User: The target is a MarR family transcriptional regulator from Burkholderiales.

Target sequence: MANFRPILTAHGLTEQQWRSVRALLDAGPLEPRQIVELCRISSPSLAGVLSRMDDLGLVKRERMAGDARRVRVSITPRSRALAARMAPQIEATYAAIESRIGAEFIGGFYRTLDELITLLGEAPPPAED

Starting binder: SPRRRARIARLIAEALLEEYGSEPEAVEVVSDLTRVAYHHKGEPMNDADLVVDDYRELARRAR

Predicted starting complex, target first:
């Protein structure tokens, strides 16, 4: 996070706001509960986070067709543009980290992590899900 | 599912703690590499954040 925090600060974003923008860019419109789960934002904090993002023009909230009690949150053109401006800075940060660490260590680390993600991601879900 | 994502993140974080330990400098390096690895693999970056969150928590408790 220390390598990425300056980028967030320069663009006026908190980590929770950035996680929310990124989730919405990746998944499209989401309900607030899904944002809580994808971004690890506490349920008591979520309303304040979304309200501030709405005030900043980062998201819009709409009632769902067929059920006015349900709200979905979507990205705005302002957020999409902001993410696009951040992307090269984030890529440069990734490259700087890789250069500092070195290819041999990174290759081993990536192989280990890839194996874990694959093996654990392919396991059948527990019955409670 | 959210529970499955959280469980997988915790298991990966536990493996990172076992492999790389709990020293603050090591945790910082491993956390940065985890984000880079998820990016290159094309995995959701929010999943990388879950792993890093859990690894940092586990490391604090182990110290």
């Amino acid at each position: 996070m220390a390598n990425f925090r300056p980028i967030l600060t320069a663009h006026g974003l908190t980590e929770q706001q950035w996680r929310s923008v990124r989730a919405l860019l990746d998944a499209g419109p989401l309900e607030p509960r899904q944002i809580v789960e994808l971004c690890r934002i506490s349920s008591p904090s979520l309303a304040g986070v979304l309200s501030r993002m709405d005030d900043l023009g980062l998201v819009k909230r709409e009632r769902m067709a067929g059920d006015a009690r349900r709200v979905r949150v979507s990205i705005t053109p302002r957020s999409r543009a902001l993410a696009a401006r951040m992307a090269p800075q984030i890529e440069a940060t990734y490259a700087a980290i890789e250069s500092r660490i070195g290819a041999e260590f990174i290759g081993g680390f990536y192989r280990t992590l890839d194996e874990l993600i694959t093996l654990l991601g392919e396991a059948p879900p527990p019955a409670e899900d | 599912s959210p529970r499955r994502r959280a469980r997988i993140a915790r298991l990966i974080a536990e493996a990172l703690l076992e492999e790389y330990g709990s020293e603050p400098e090591a945790v910082e390096v491993v956390s940065d590499l985890t984000r880079v690895a998820y990016h290159h693999k094309g995995e959701p970056m929010n999943d990388a954040d879950l792993v890093v969150d859990d690894y940092r928590e586990l490391a604090r408790r182990a110290r």

Expert: All structures and outcomes here are computed predictions, with no binding measured.

User: What do R7T and L16I in helix 1 do together with H39M in helix 2?

Expert: Predicted binding is much weaker. Binder Arg7 has no steady partner, but Leu16 touches target Phe109, and His39 hydrogen-bonds to target Glu91, a bond methionine is poorly suited to replace. The variant cannot be placed reliably, so the cause is uncertain.

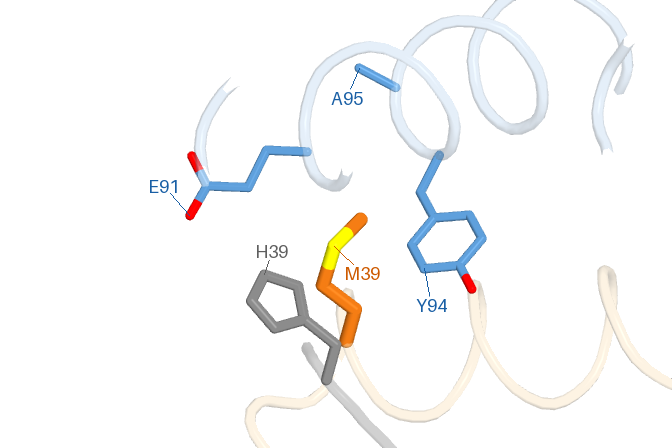
H39M near target Glu91 and Tyr94, with the old side chain gray, the new one orange and target residues blue. Dashes in these pictures mark polar contacts in a single prediction; some don't hold up in repeat predictions, and the text doesn't count them.

User: What about L11F in helix 1 and Y38K in helix 2?

Expert: This variant is also predicted to bind much more weakly than the start, with no dependable placement. Binder Leu11 originally meets target Leu120, while Tyr38 covers target Leu113 and Ile117. Lysine's charge may suit that nonpolar patch poorly.

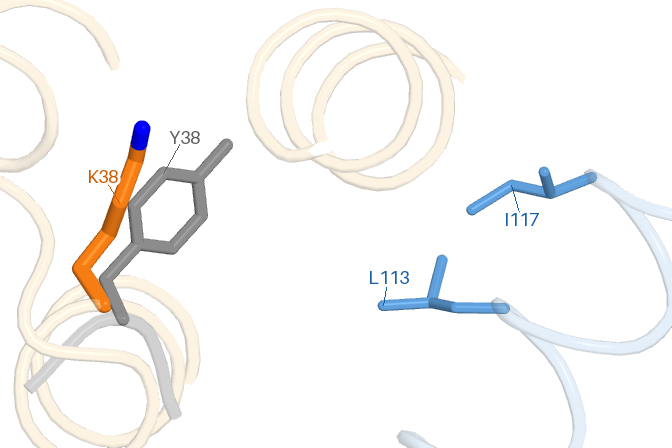
Y38K beside target Leu113 and Ile117.

User: And E19K, H40R and M45Q, one in each helix?

Expert: Predicted binding is stronger, making this the working design. Binder Lys19 gains contact with target Thr112, and Gln45 adds a hydrogen bond to target Tyr94. Where binder His40 hydrogen-bonds to target Glu98, the longer, positive arginine forms salt bridges with both Glu91 and Glu98. Any of these changes could contribute.

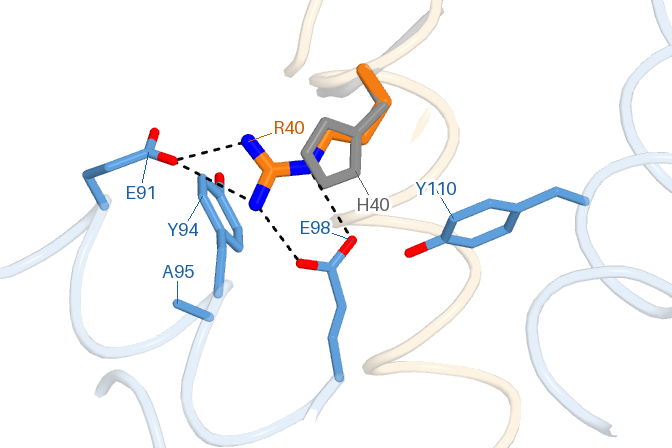
H40R with target Glu91, Glu98 and Tyr110.

User: How does L11F fare with D49F and L50Q in helix 3?

Expert: Predicted binding is about the same, so the working design stays. Binder Phe49 gives up aspartate's salt bridges to target Arg19 and Arg22, perhaps offset by Gln50 hydrogen-bonding to the backbone of target Glu37 and Leu38. Binder Phe11 still meets target Leu120, and its tolerance here points to Y38K in the earlier loss.

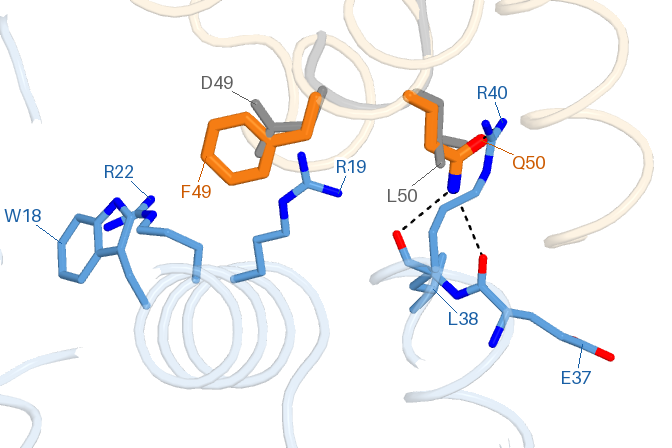
L50Q and D49F near target Arg19, Arg22, Glu37, Leu38 and Arg40.

User: What of D32E and A37E in helix 2, with Q45K?

Expert: They make predicted binding much weaker, and no reliable complex emerges. Binder Ala37 lies against target Phe109 and Tyr110, where a larger, charged residue probably fits badly. Hydrogen bonds from binder Asp32 to target Met1 and Asn3, and from Gln45 to target Tyr94, are also at stake.

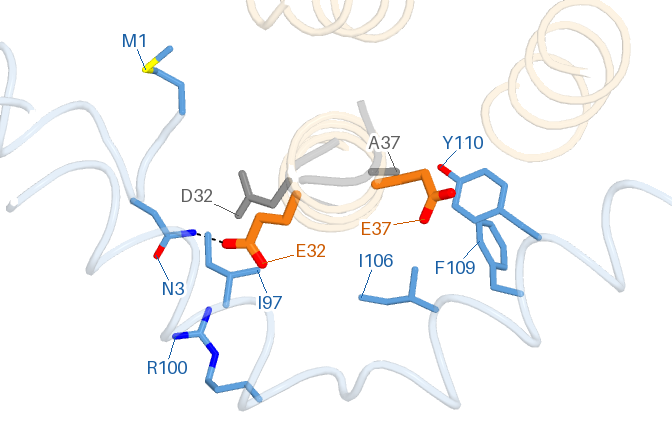
D32E and A37E with target Asn3, Ile97, Phe109 and Tyr110.

User: And S22P in the loop after helix 1, with V36I in helix 2?

Expert: Stronger binding is predicted, and both changes carry forward. Binder Ile36 meets target Tyr94, Ile97 and Glu98 just as valine does, and position 22 has no steady partner either way. Fuller packing or a stiffer loop might help, but the contacts do not settle it.

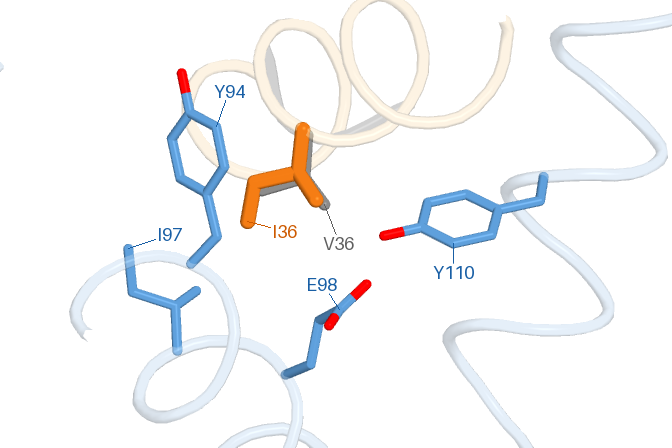
V36I among target Tyr94, Ile97 and Glu98.

User: What happens with L33A and I36V in helix 2, plus E43L in the following loop?

Expert: Predicted binding is essentially unchanged, and the variant is not kept. Binder Ala33 retains target Phe105 and Phe109 but loses Ile101, Ile106 and Tyr110. Binder Val36 loses target Tyr94, while position 43 still only grazes target Ile117. New helix 1 contacts with target Gln34 and Leu38 may compensate.

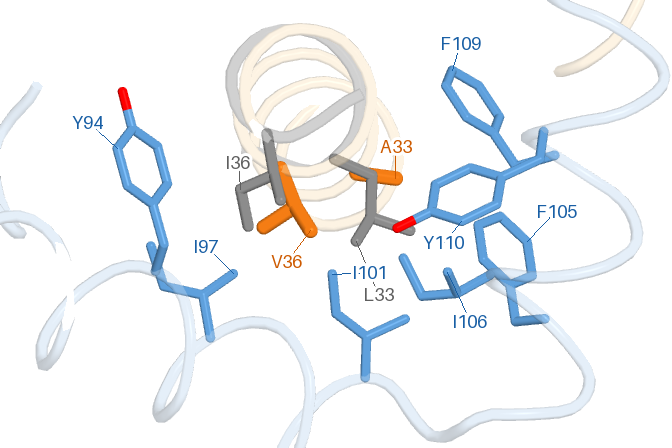
L33A and I36V near target Tyr94, Ile97, Phe105 and Phe109.

User: How about R35F and H39R in helix 2, with D54E in helix 3?

Expert: The prediction is much weaker binding. Binder Phe35 trades arginine's proximity to positive target Arg19 for contact with Met1, and binder Arg39 forms a salt bridge with target Glu91. Both look reasonable, so D54E losing the salt bridge to target Arg40 is a plausible cause, though no variant isolates it.

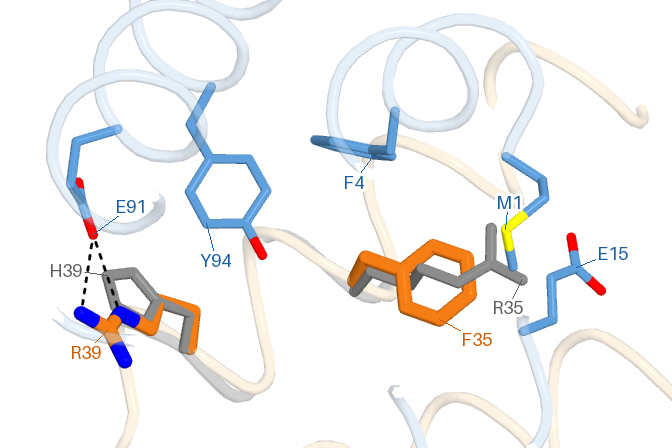
R35F and H39R with target Met1, Glu91 and Tyr94.

User: And A15G in helix 1, with R35I?

Expert: Predicted binding weakens. Binder Ile35 finds target Phe4 and Tyr94, but Gly15 loses alanine's contact with target Leu116. Glycine also tends to destabilize helices, which may add to the cost.

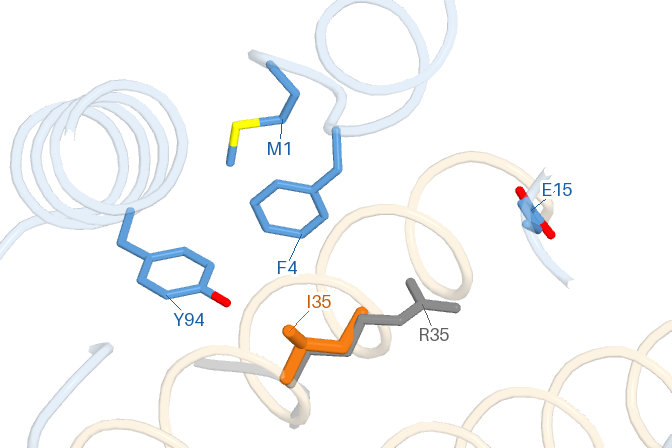
R35I beside target Phe4 and Tyr94.

User: What do K19E and D32G do?

Expert: Binding is predicted to be much weaker. Binder Glu19 loses lysine's contact with target Thr112, and Gly32 leaves target Ile97, only brushing Met1 and Ala2. Either loss could matter, as could a glycine within helix 2.

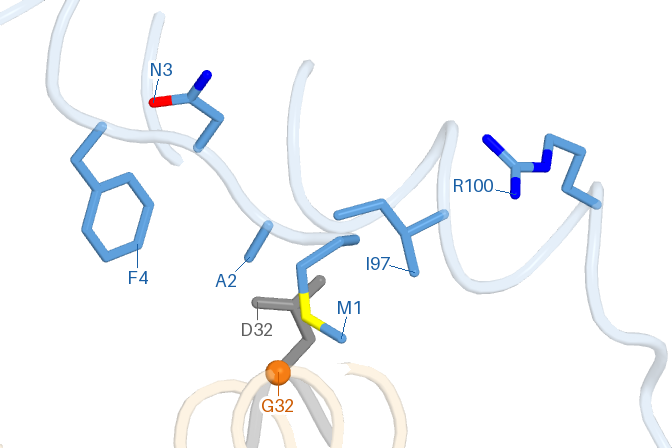
D32G near target Met1, Ala2 and Ile97.

User: What about D32E with D49R?

Expert: Much weaker binding is predicted here too. Binder Glu32 keeps contact with target Ile97. Binder Arg49 hydrogen-bonds to the backbone of target Cys39, but forfeits aspartate's salt bridges and brings positive charge near target Arg19 and Arg40. Repulsion could explain why this variant suffers while the one with neutral Phe49 does not.

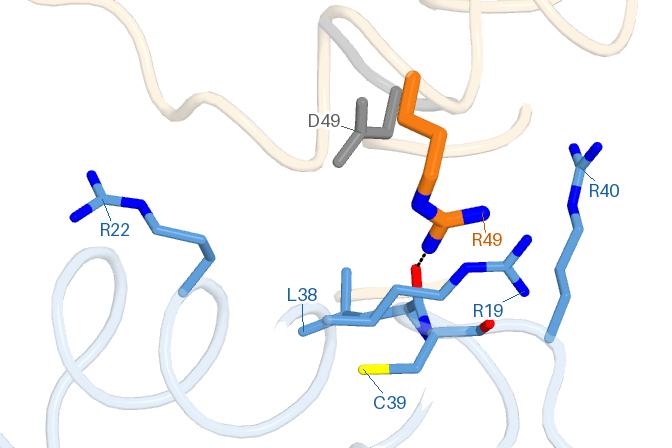
D49R among target Arg19, Arg22 and Arg40.

User: And I12M in helix 1, with L33R?

Expert: Predicted binding is far weaker, with no trustworthy placement. Binder Ile12 normally meets target Leu116 and Ile117, while Leu33 sits in the hydrophobic cluster around target Phe105 and Phe109. Since the Ala33 variant is tolerated, burying a bulky charge is a likely problem, though I12M may contribute.

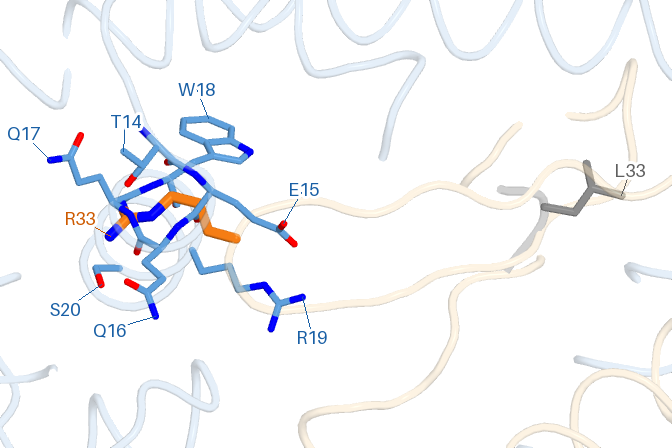
L33R laid onto the working design's pose, with target residues Thr14 through Ser20 drawn.

User: How do P2I and I8L in helix 1 fare with K41M in helix 2?

Expert: They strengthen predicted binding and join the working design. Binder Ile2 extends proline's contact with target Glu37 to Gln34 and Leu38, and binder Leu8 reaches target Leu120 as well as Gly121. Binder Met41 loses lysine's salt bridge to target Asp114 but still touches it and adds Tyr110. Broader nonpolar contact may explain the joint gain.

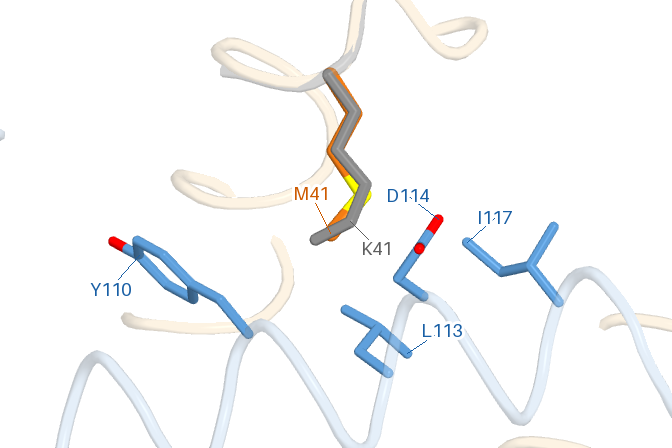
K41M beside target Tyr110 and Asp114.

User: What about I2T, L8K and R40K?

Expert: Weaker binding is predicted. Binder Thr2 loses target Gln34 and Leu38, and Lys40 bridges to target Glu98 but no longer Glu91. Binder Lys8 keeps leucine's partners and hydrogen-bonds to the backbone of target Ile117, so the other changes look more suspect.

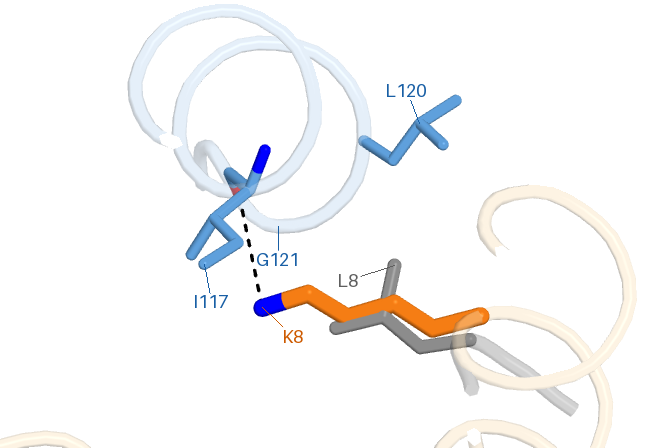
L8K with target Ile117, Leu120 and Gly121.

User: And R4E in helix 1, with M41A?

Expert: Predicted binding is weaker than the working design's. Binder Glu4 loses arginine's faint contact with target Gly121 and Glu122. Binder Ala41 appears too short to reach target Tyr110 and Asp114, probably the greater loss.

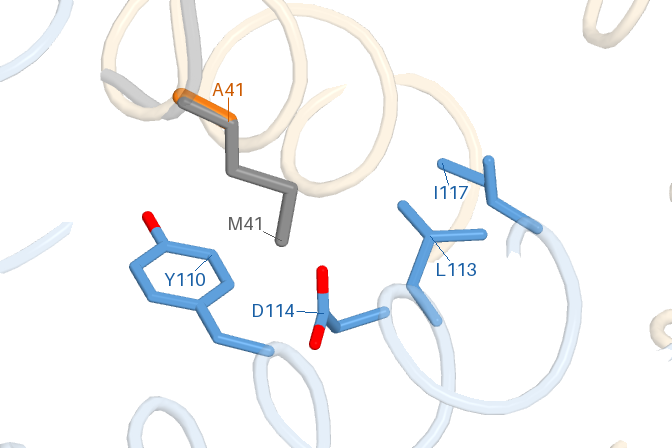
M41A near target Tyr110 and Asp114.

User: What comes of A15L, I36F and R40K?

Expert: This combination gives much weaker predicted binding. Binder Leu15 still meets target Leu116, and binder Phe36 swaps target Ile97 for Ile106. Binder Lys40 touches target Tyr110 but makes neither of arginine's salt bridges. Helix 1 also loses contacts at positions 12, 16 and 19, so the bulkier side chains may disturb the fit.

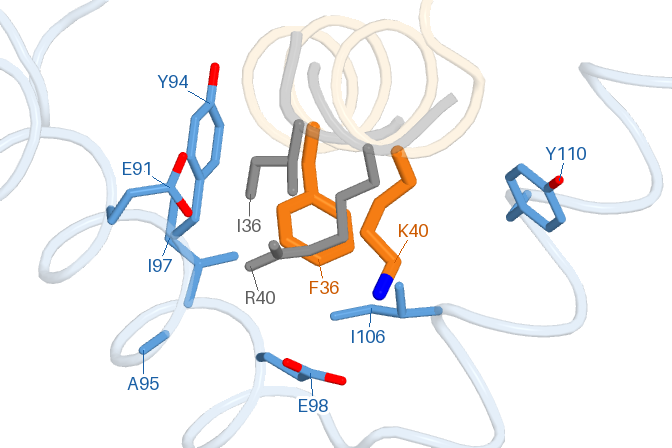
I36F and R40K with target Glu91, Tyr94, Glu98, Ile106 and Tyr110.

User: What if R4E and M41A come with R40E?

Expert: Predicted binding is much weaker than the working design's. Binder Glu40 replaces arginine's salt bridges with a negative charge near target Glu98. The binder shifts: its Glu4 meets target Ile117, its Ile2 loses its partners, and its Ala41 has none. Only R40E distinguishes this from the variant with R4E and M41A alone, suggesting that the charge reversal causes the extra loss.

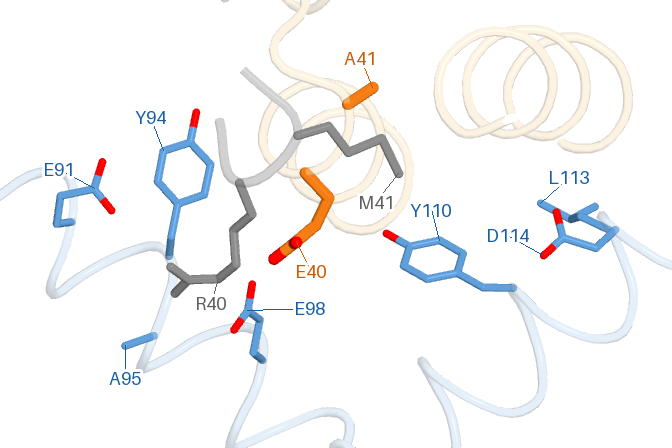
R40E and M41A near target Glu91, Glu98, Tyr110 and Asp114.

User: Which design is best overall?

Expert: It is the working design carrying P2I, I8L, E19K, S22P, V36I, H40R, K41M and M45Q. Its predicted binding is much stronger than the start's, with a confidently modelled interface.

Final binder: SIRRRARLARLIAEALLEKYGPEPEAVEVVSDLTRIAYHRMGEPQNDADLVVDDYRELARRAR

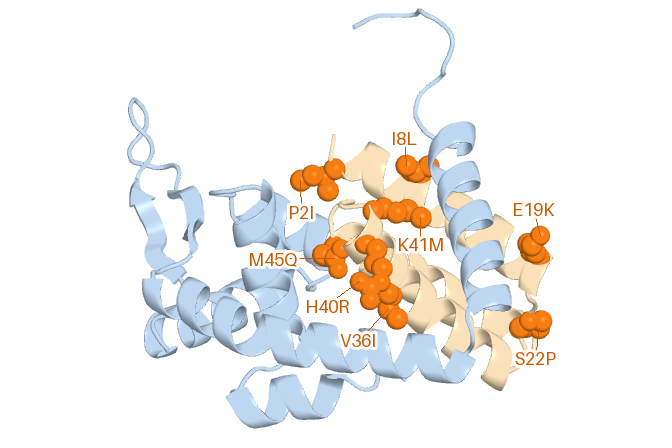
The final complex, with the target pale blue, the binder pale orange and side chains that differ from the start as orange spheres.

User: What does this target want from a binder?

Expert: The predictions favor a largely nonpolar face on helices 1 and 2. Binder Leu8, Ile12, Ala15, Leu16, Tyr20 and Tyr38 cover the target surface from Phe105 to Leu120, while binder Leu33, Ile36, Ala37 and Met41 lie along target Tyr94 to Asp114. Binder Ile2 adds a patch at target Gln34, Glu37 and Leu38.

They also favor complementary polar groups around that face. Binder Arg40 reaches both target Glu91 and Glu98, which lysine does not, and binder His39 hydrogen-bonds to Glu91. On helix 3, binder Asp49, Asp53 and Asp54 face the positive patch of target Arg19, Arg22 and Arg40.

The predictions disfavor variants with charge at binder positions 33, 37 or 38, a negative residue at 40, a positive one at 49, glycine at 15 or 32, alanine at 41, or extra bulk at 15 and 36 together. Because these changes come in combinations, most single-position preferences remain inferences.